# Mutating a nanobody against a Campylobacter Tram-like protein

The target was a Tram-like protein from an unclassified Campylobacter.

Target sequence: MNTLNKGINMLNFTNMNYIDLKAFTKKKTIFCALNSNAFCMSYEGKNRFLQKDGLALLSLQEELYKTFNLKQKLRYFFIKNALCSKAKTILEEKGFICSYVI

Starting nanobody binder, numbered sequentially along the chain: QVQLQESGGGLVQAGGSLRLSCAASGSGILFLILGWYRQAPGKLRELVAAIDFMGETEYADSVKGRFTISRDNAKNTVYLQMNSLKAEDTAVYYCNAERNVNGKTYDYWGQGTQVTVSS

Backbone model:
């Protein structure tokens, strides 16, 4: 059974399941994945992530939680490019852990 | 869609080192588990190492202490540093990525890179 079986159980970030966001946003630079432990969002766009983008992300997160009855208490936001300090502040005030991708 | 391209394979003397690279292209790659598998002639493909996006790793017992997997999320690239190589490490090495979407699993595979360890 070794050919396709990874044999891996990584505690916090195993079995991440992407949510298809097409019904929720036209943006192609936002991604969302979760498992039983964590709800993760990422921004892969090239533009600086501004306060208004942070507010939109929070609204999307709330809509997803309501729509899918999500319960995860750990919420992460990952970003490759520049994150405006005001955007970071509003996300962290709402309980997101913000991190640059490394 | 995710495309994977391995590089860095070749011929090496026993006791030597190689570093494999796998460049992933596409979008939405960050949260995937990335890994390396290998297949020697007449043997089943086996897991060598895997890494999640937060850097947590898993290794096959046969390579622990000799191989190190690492991941550069900014470049969407995964590496396998192979030290103290042995003849039994001779195989085609495949990069792998696994994505789950709404409970459906997608596996993506590279074309493989040959590693040959001469004694």
């Amino acid at each position: 059974m070794n050919t396709l079986n990874k044999g891996i159980n990584m505690l916090n970030f195993t079995n991440m399941n992407y949510i298809d966001l097409k019904a929720f946003t036209k943006k192609k630079t936002i991604f969302c994945a979760l498992n039983s432990n964590a709800f993760c969002m990422s921004y892969e766009g090239k533009n600086r992530f501004l306060q208004k983008d942070g507010l939109a992300l929070l609204s999307l997160q709330e809509e997803l939680y309501k729509t899918f009855n999500l319960k995860q208490k750990l919420r992460y936001f990952f970003i490759k490019n520049a994150l405006c300090s005001k955007a970071k502040t509003i996300l962290e005030e709402k309980g997101f852990i913000c991190s640059y991708v490394i | 869609q995710v495309q994977l391209q391995e590089s860095g394979g070749g011929l090496v003397q026993a006791g030597g080192s190689l570093r494999l690279s796998c460049a992933a292209s596409g979008s939405g790659i960050l949260f995937l588990i990335l890994g390396w598998y290998r297949q020697a002639p007449g043997k089943l493909r086996e897991l060598v190492a895997a890494i999640d996006f937060m850097g947590e790793t898993e290794y096959a017992d046969s390579v622990k202490g000799r191989f190190t997997i690492s991941r550069d999320n900014a470049k969407n690239t995964v590496y396998l540093q192979m030290n103290s190589l042995k003849a039994e490490d001779t195989a085609v090495y495949y990069c792998n990525a696994e994505r789950n979407v709404n409970g459906k699993t997608y596996d993506y595979w590279g074309q493989g890179t040959q590693v040959t360890v001469s004694s």

All structures and binding changes described here were computed rather than measured.

## Step 1. Gly103Ile

The model suggested that Gly103Ile, in CDR3, made little difference to recognition of the target, so glycine stayed. Isoleucine lost glycine's backbone hydrogen bond to target Asn17 and found no lasting partner, while binder Glu56 moved from target Met10 to Leu11. That hydrogen bond therefore seemed dispensable.

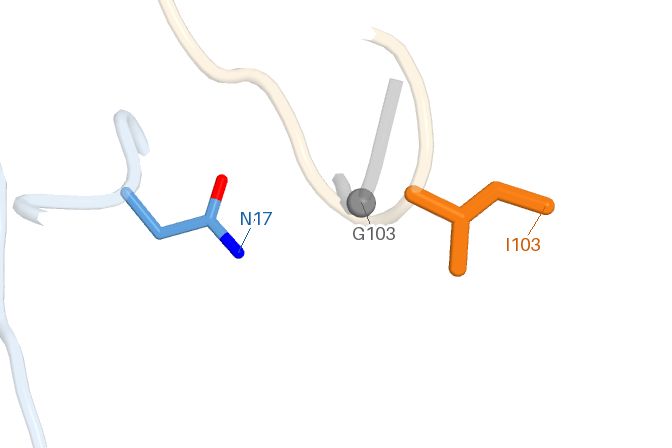
Gly103Ile beside target Asn17, with the old residue gray, the new one orange and the target blue. Dashes in these pictures mark polar contacts in a single prediction; a bond that most other predictions lack is treated as absent in the text.

## Step 2. Ala50Ser

The CDR2 variant Ala50Ser had lower predicted affinity than the best design so far and was dropped. Alanine had no persistent target contact, yet with serine the binder could not be placed reliably. A hydroxyl here may have disturbed the binder's own packing.

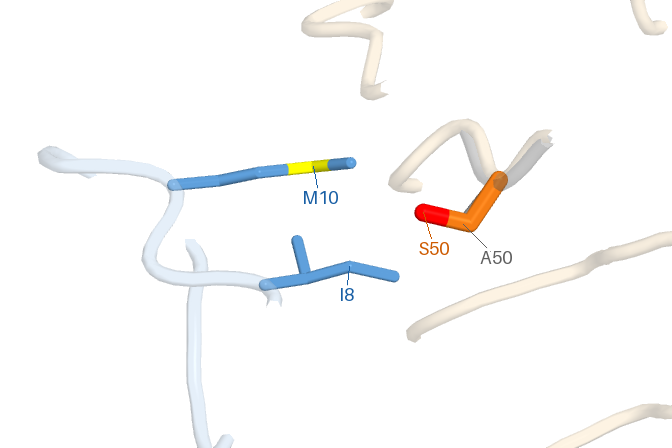
Ala50Ser laid onto the earlier pose, with target Ile8 and Met10.

## Step 3. Val101Glu

Under Val101Glu, predicted affinity moved downward, and valine was retained. This CDR3 residue had only grazed target Asn17 and Tyr18, but glutamate left the binding orientation uncertain. Its charge may have been unwelcome at the interface edge.

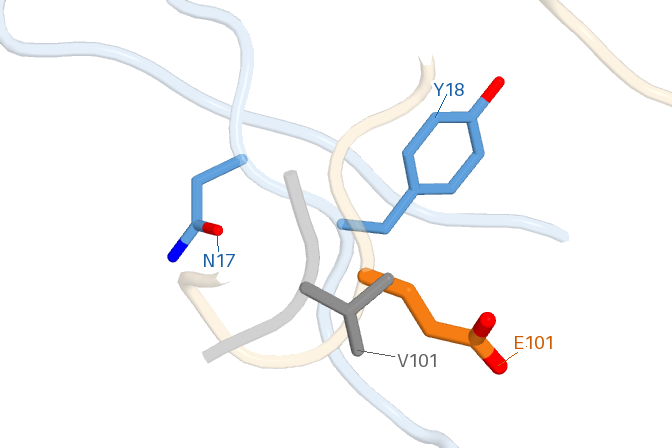
Val101Glu laid onto the earlier pose, with target Asn17 and Tyr18.

## Step 4. Phe53Trp

The model indicated that Phe53Trp hindered recognition, and it was discarded. Phenylalanine in CDR2 had rested against target Phe13 and Phe78, whereas tryptophan gave no dependable arrangement. The larger ring probably fitted this aromatic patch poorly.

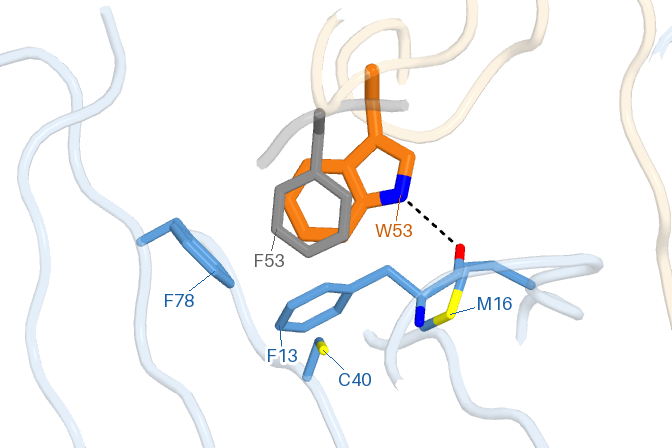
Phe53Trp with target Phe13, Met16, Cys40 and Phe78.

## Step 5. Phe31Trp

The CDR1 variant Phe31Trp was similar in predicted affinity to the best design so far and was not adopted. Both residues made a backbone hydrogen bond to target Tyr18 and packed against Tyr18, Ala33, Cys40, Met41, Ser42 and Phe78. Tryptophan also reached the target's Phe31 and Cys32, so the site apparently accommodated a larger ring without rewarding it.

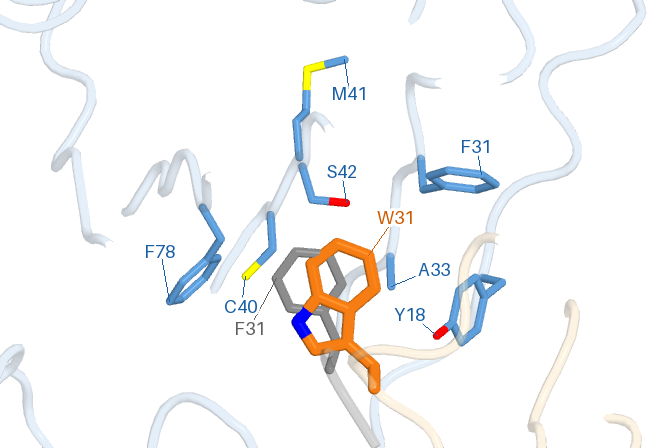
Binder Phe31Trp with target Tyr18, Phe31, Ala33, Cys40, Met41, Ser42 and Phe78.

## Step 6. Asp52Trp

With Asp52Trp, computed affinity fell, so aspartate remained in CDR2. It had just brushed target Phe13, and the variant yielded no convincing complex. There may have been too little room for tryptophan, despite the aromatic neighbor.

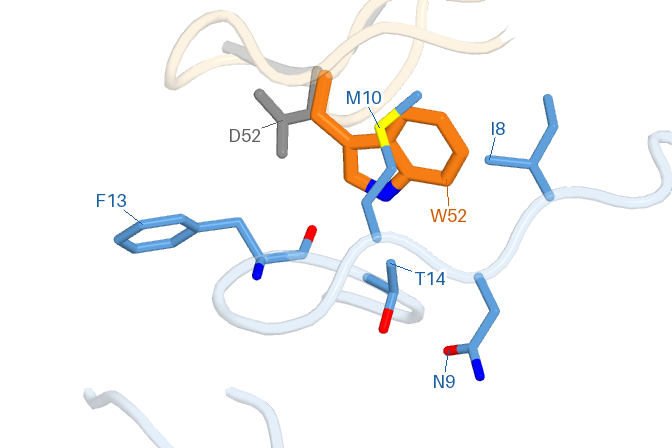
Asp52Trp laid onto the earlier pose, with target Ile8, Asn9, Met10, Phe13 and Thr14.

## Step 7. Arg99Lys

The model suggested that Arg99Lys enhanced recognition, and it was carried forward. Lysine preserved this CDR3 position's positive charge and its packing against target Tyr18, while binder Asn102 gained a backbone-to-backbone hydrogen bond with that tyrosine. The slimmer side chain may have let the loop settle more favorably.

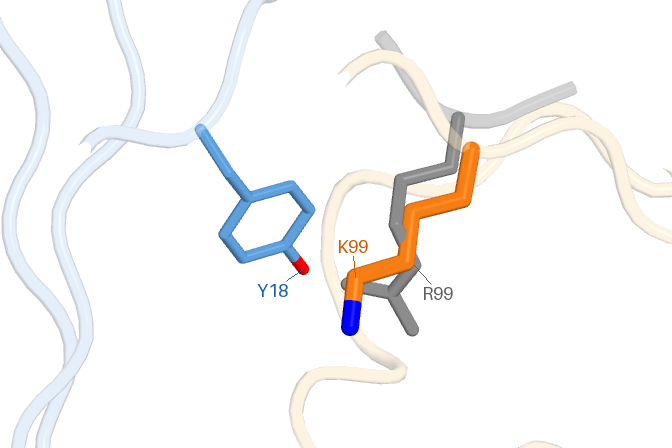
Arg99Lys beside target Tyr18.

## Step 8. Glu58Lys

Variant Glu58Lys had higher predicted affinity than the best design so far and replaced it. Neither residue at this CDR2 position touched the target consistently, although binder Ile29 gained a backbone hydrogen bond to target Glu44. The charge reversal may have acted at a distance, since local contacts offered no explanation.

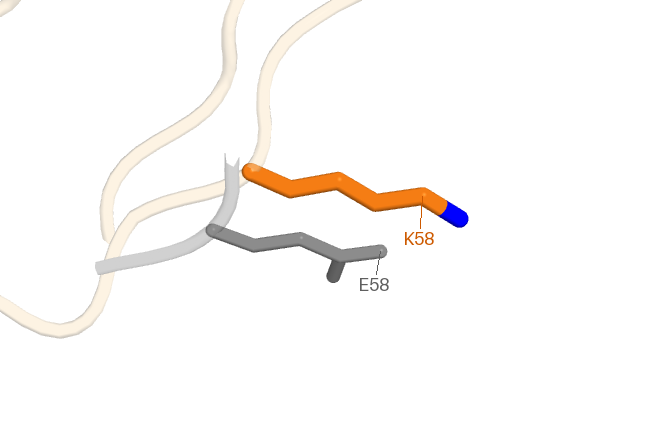
Glu58Lys, with no target residue close enough to draw.

## Step 9. Glu56Leu

Under Glu56Leu, predicted affinity moved upward, and the mutation was kept. By this stage the CDR2 glutamate had no stable target contact, whereas leucine lay against Met10 in a target helix. A nonpolar side chain was plausibly a better partner for methionine than a carboxylate.

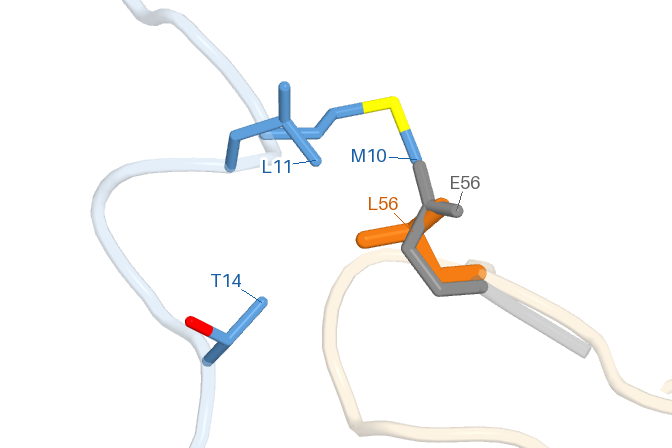
Glu56Leu with target Met10, Leu11 and Thr14.

## Step 10. Met54Phe

In the model, Met54Phe left recognition about the same, so methionine stayed in CDR2. It had contacted target Leu4, Ile8, Met10 and Phe13, whereas phenylalanine met Thr14 and Met16 as the binder shifted position.

Binder Leu30 traded packing against target Phe78 for a backbone hydrogen bond to Tyr18, and binder Phe31 exchanged target Met41 for Met16. Binder Ile33 reached target Phe13, while binder Leu32 left target Tyr18. These gains and losses apparently balanced.

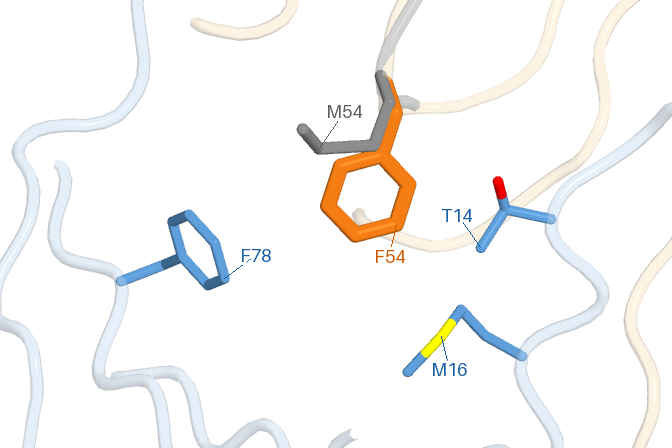
Met54Phe with target Thr14, Met16 and Phe78, the old binder laid onto the new pose.

## Step 11. Glu98Gln

Variant Glu98Gln roughly matched the best design so far in predicted affinity and was set aside. Neither CDR3 side chain engaged the target steadily, which may explain why removing the charge mattered little. Binder Asn73, in the framework, lost a backbone hydrogen bond to target Lys80 without evident cost.

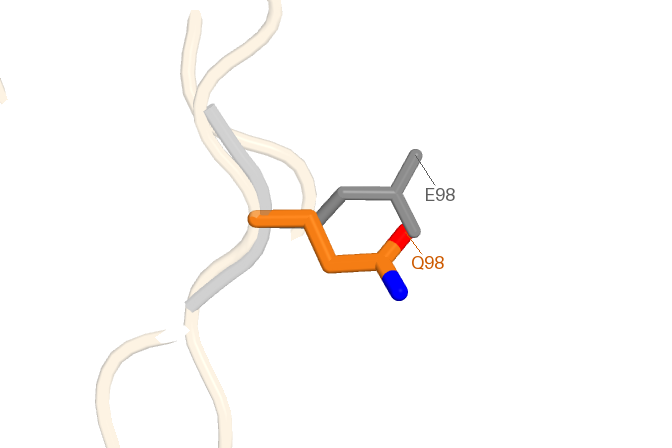
Glu98Gln, with no target residue near enough to show.

## Step 12. Asn100Asp

With Asn100Asp, modelled affinity declined, and asparagine was retained in CDR3. Both residues packed against target Asn17 and formed a backbone-to-backbone hydrogen bond with Tyr18. That tyrosine gained packing from binder Val101 and a backbone bond with binder Asn102, but binder Phe31 lost target Met41. This loss, or the cost of partly shielding a charge from water, may have outweighed the gains.

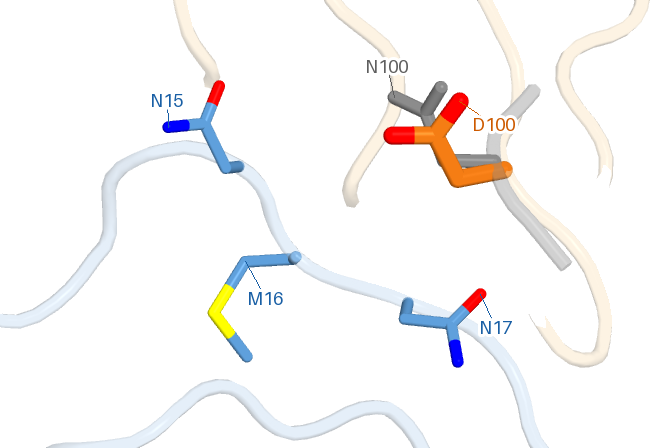
Asn100Asp with target Asn15, Met16 and Asn17.

## Step 13. Phe53Ile

The model suggested that Phe53Ile severely hindered recognition, and it was rejected. Without the ring that had lain against target Phe13 and Phe78, no trustworthy binding geometry emerged. Together with step 4, this implied that the patch preferred phenylalanine's particular size and flat shape.

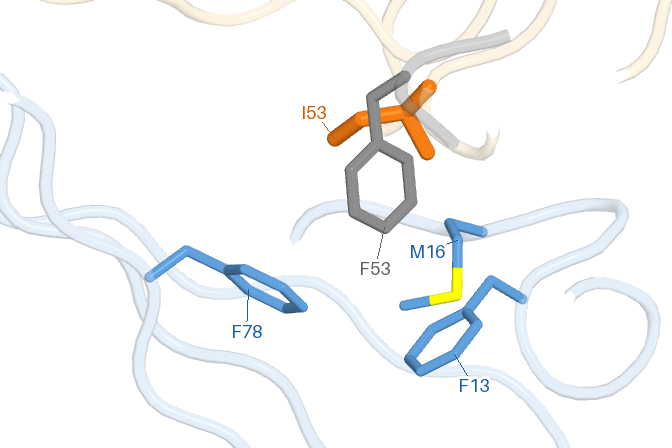
Phe53Ile laid onto the earlier pose, with target Phe13, Met16 and Phe78.

## Step 14. Ser27Arg

The CDR1 variant Ser27Arg exceeded the best design so far in predicted affinity and was adopted. Arginine kept serine's contact with target Phe31 and added packing against target Lys28. A backbone hydrogen bond to target Glu44 also passed from binder Leu30 to Gly28. These changes apparently outweighed any repulsion between the neighboring positive charges of arginine and lysine.

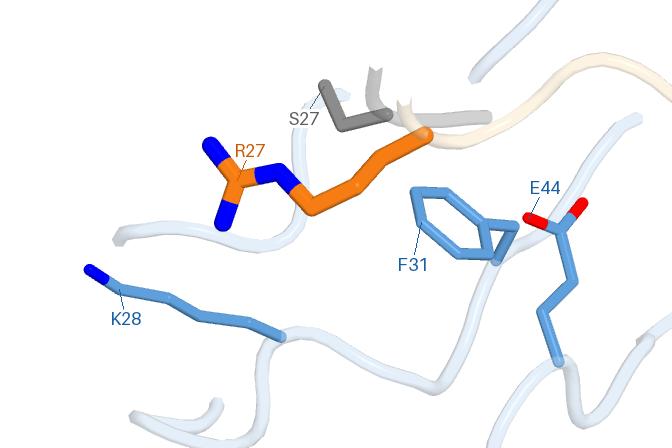
Ser27Arg with target Lys28, Phe31 and Glu44.

## Step 15. Leu56Phe

Under Leu56Phe, expected affinity dropped, so leucine stayed. Phenylalanine still touched target Met10 and also reached Asn9, but binder Gly28 lost its backbone hydrogen bond to target Glu44. The bulkier CDR2 residue may have nudged the binder at the expense of CDR1.

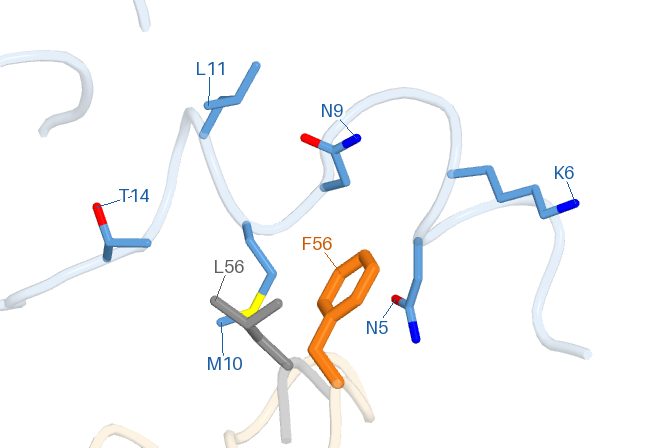
Leu56Phe with target residues including Asn9, Met10 and Leu11.

## Step 16. Ile33Thr

The model indicated that Ile33Thr impaired recognition, and it was not kept. Neither CDR1 residue made sustained target contact. Binder Val101 and Asn102 gained backbone hydrogen bonds to target Asn17 and Tyr18, respectively, but binder Gly28 and Ile29 lost theirs to target Glu44. Isoleucine may have supported CDR1's shape better than the smaller, polar threonine.

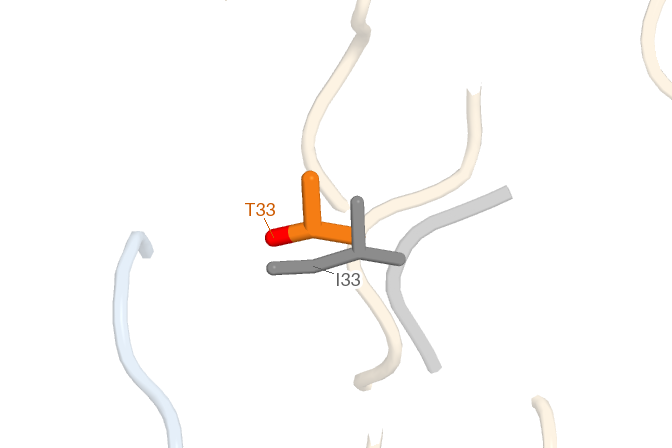
Ile33Thr, with no target residue within drawing distance.

## What this target wants from a binder

The best design overall was Ser27Arg + Glu56Leu + Glu58Lys + Arg99Lys. It was predicted to bind far better than the starting nanobody, with a confidently modelled interface.

Final sequence: QVQLQESGGGLVQAGGSLRLSCAASGRGILFLILGWYRQAPGKLRELVAAIDFMGLTKYADSVKGRFTISRDNAKNTVYLQMNSLKAEDTAVYYCNAEKNVNGKTYDYWGQGTQVTVSS

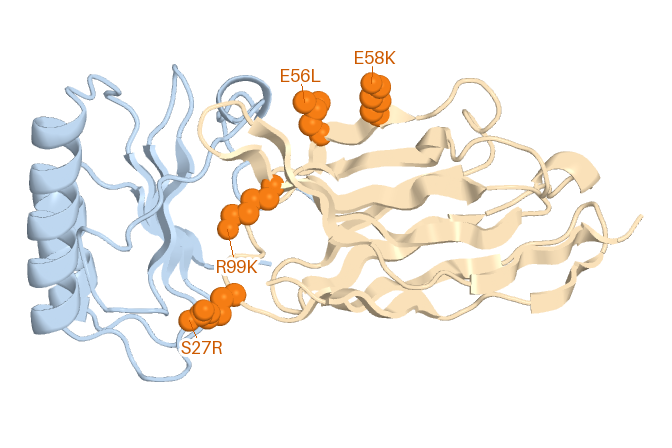
The final complex, with the target pale blue, the binder pale orange and the mutated side chains as orange spheres.

The predictions favored an aromatic core, with binder Phe31 against target Tyr18 and the nearby strands, and binder Phe53 against target Phe13 and Phe78. Position 31 tolerated tryptophan, but position 53 preferred phenylalanine to both alternatives tried. Beside this core, nonpolar Met54 and Leu56 on the binder covered target Met10.

Backbone hydrogen bonds tied CDR1 to target Tyr18 and Glu44, binder Asn100 to target Tyr18, and binder Asn73 to target Ile102. The model also preferred arginine at binder position 27 and lysine at 58 and 99.

In the binder, the predictions argued against tryptophan at 52, phenylalanine at 56, negative charge at 100 or 101, and polar replacements for Ile33 or Ala50, even though these last two residues made no steady contact with the target.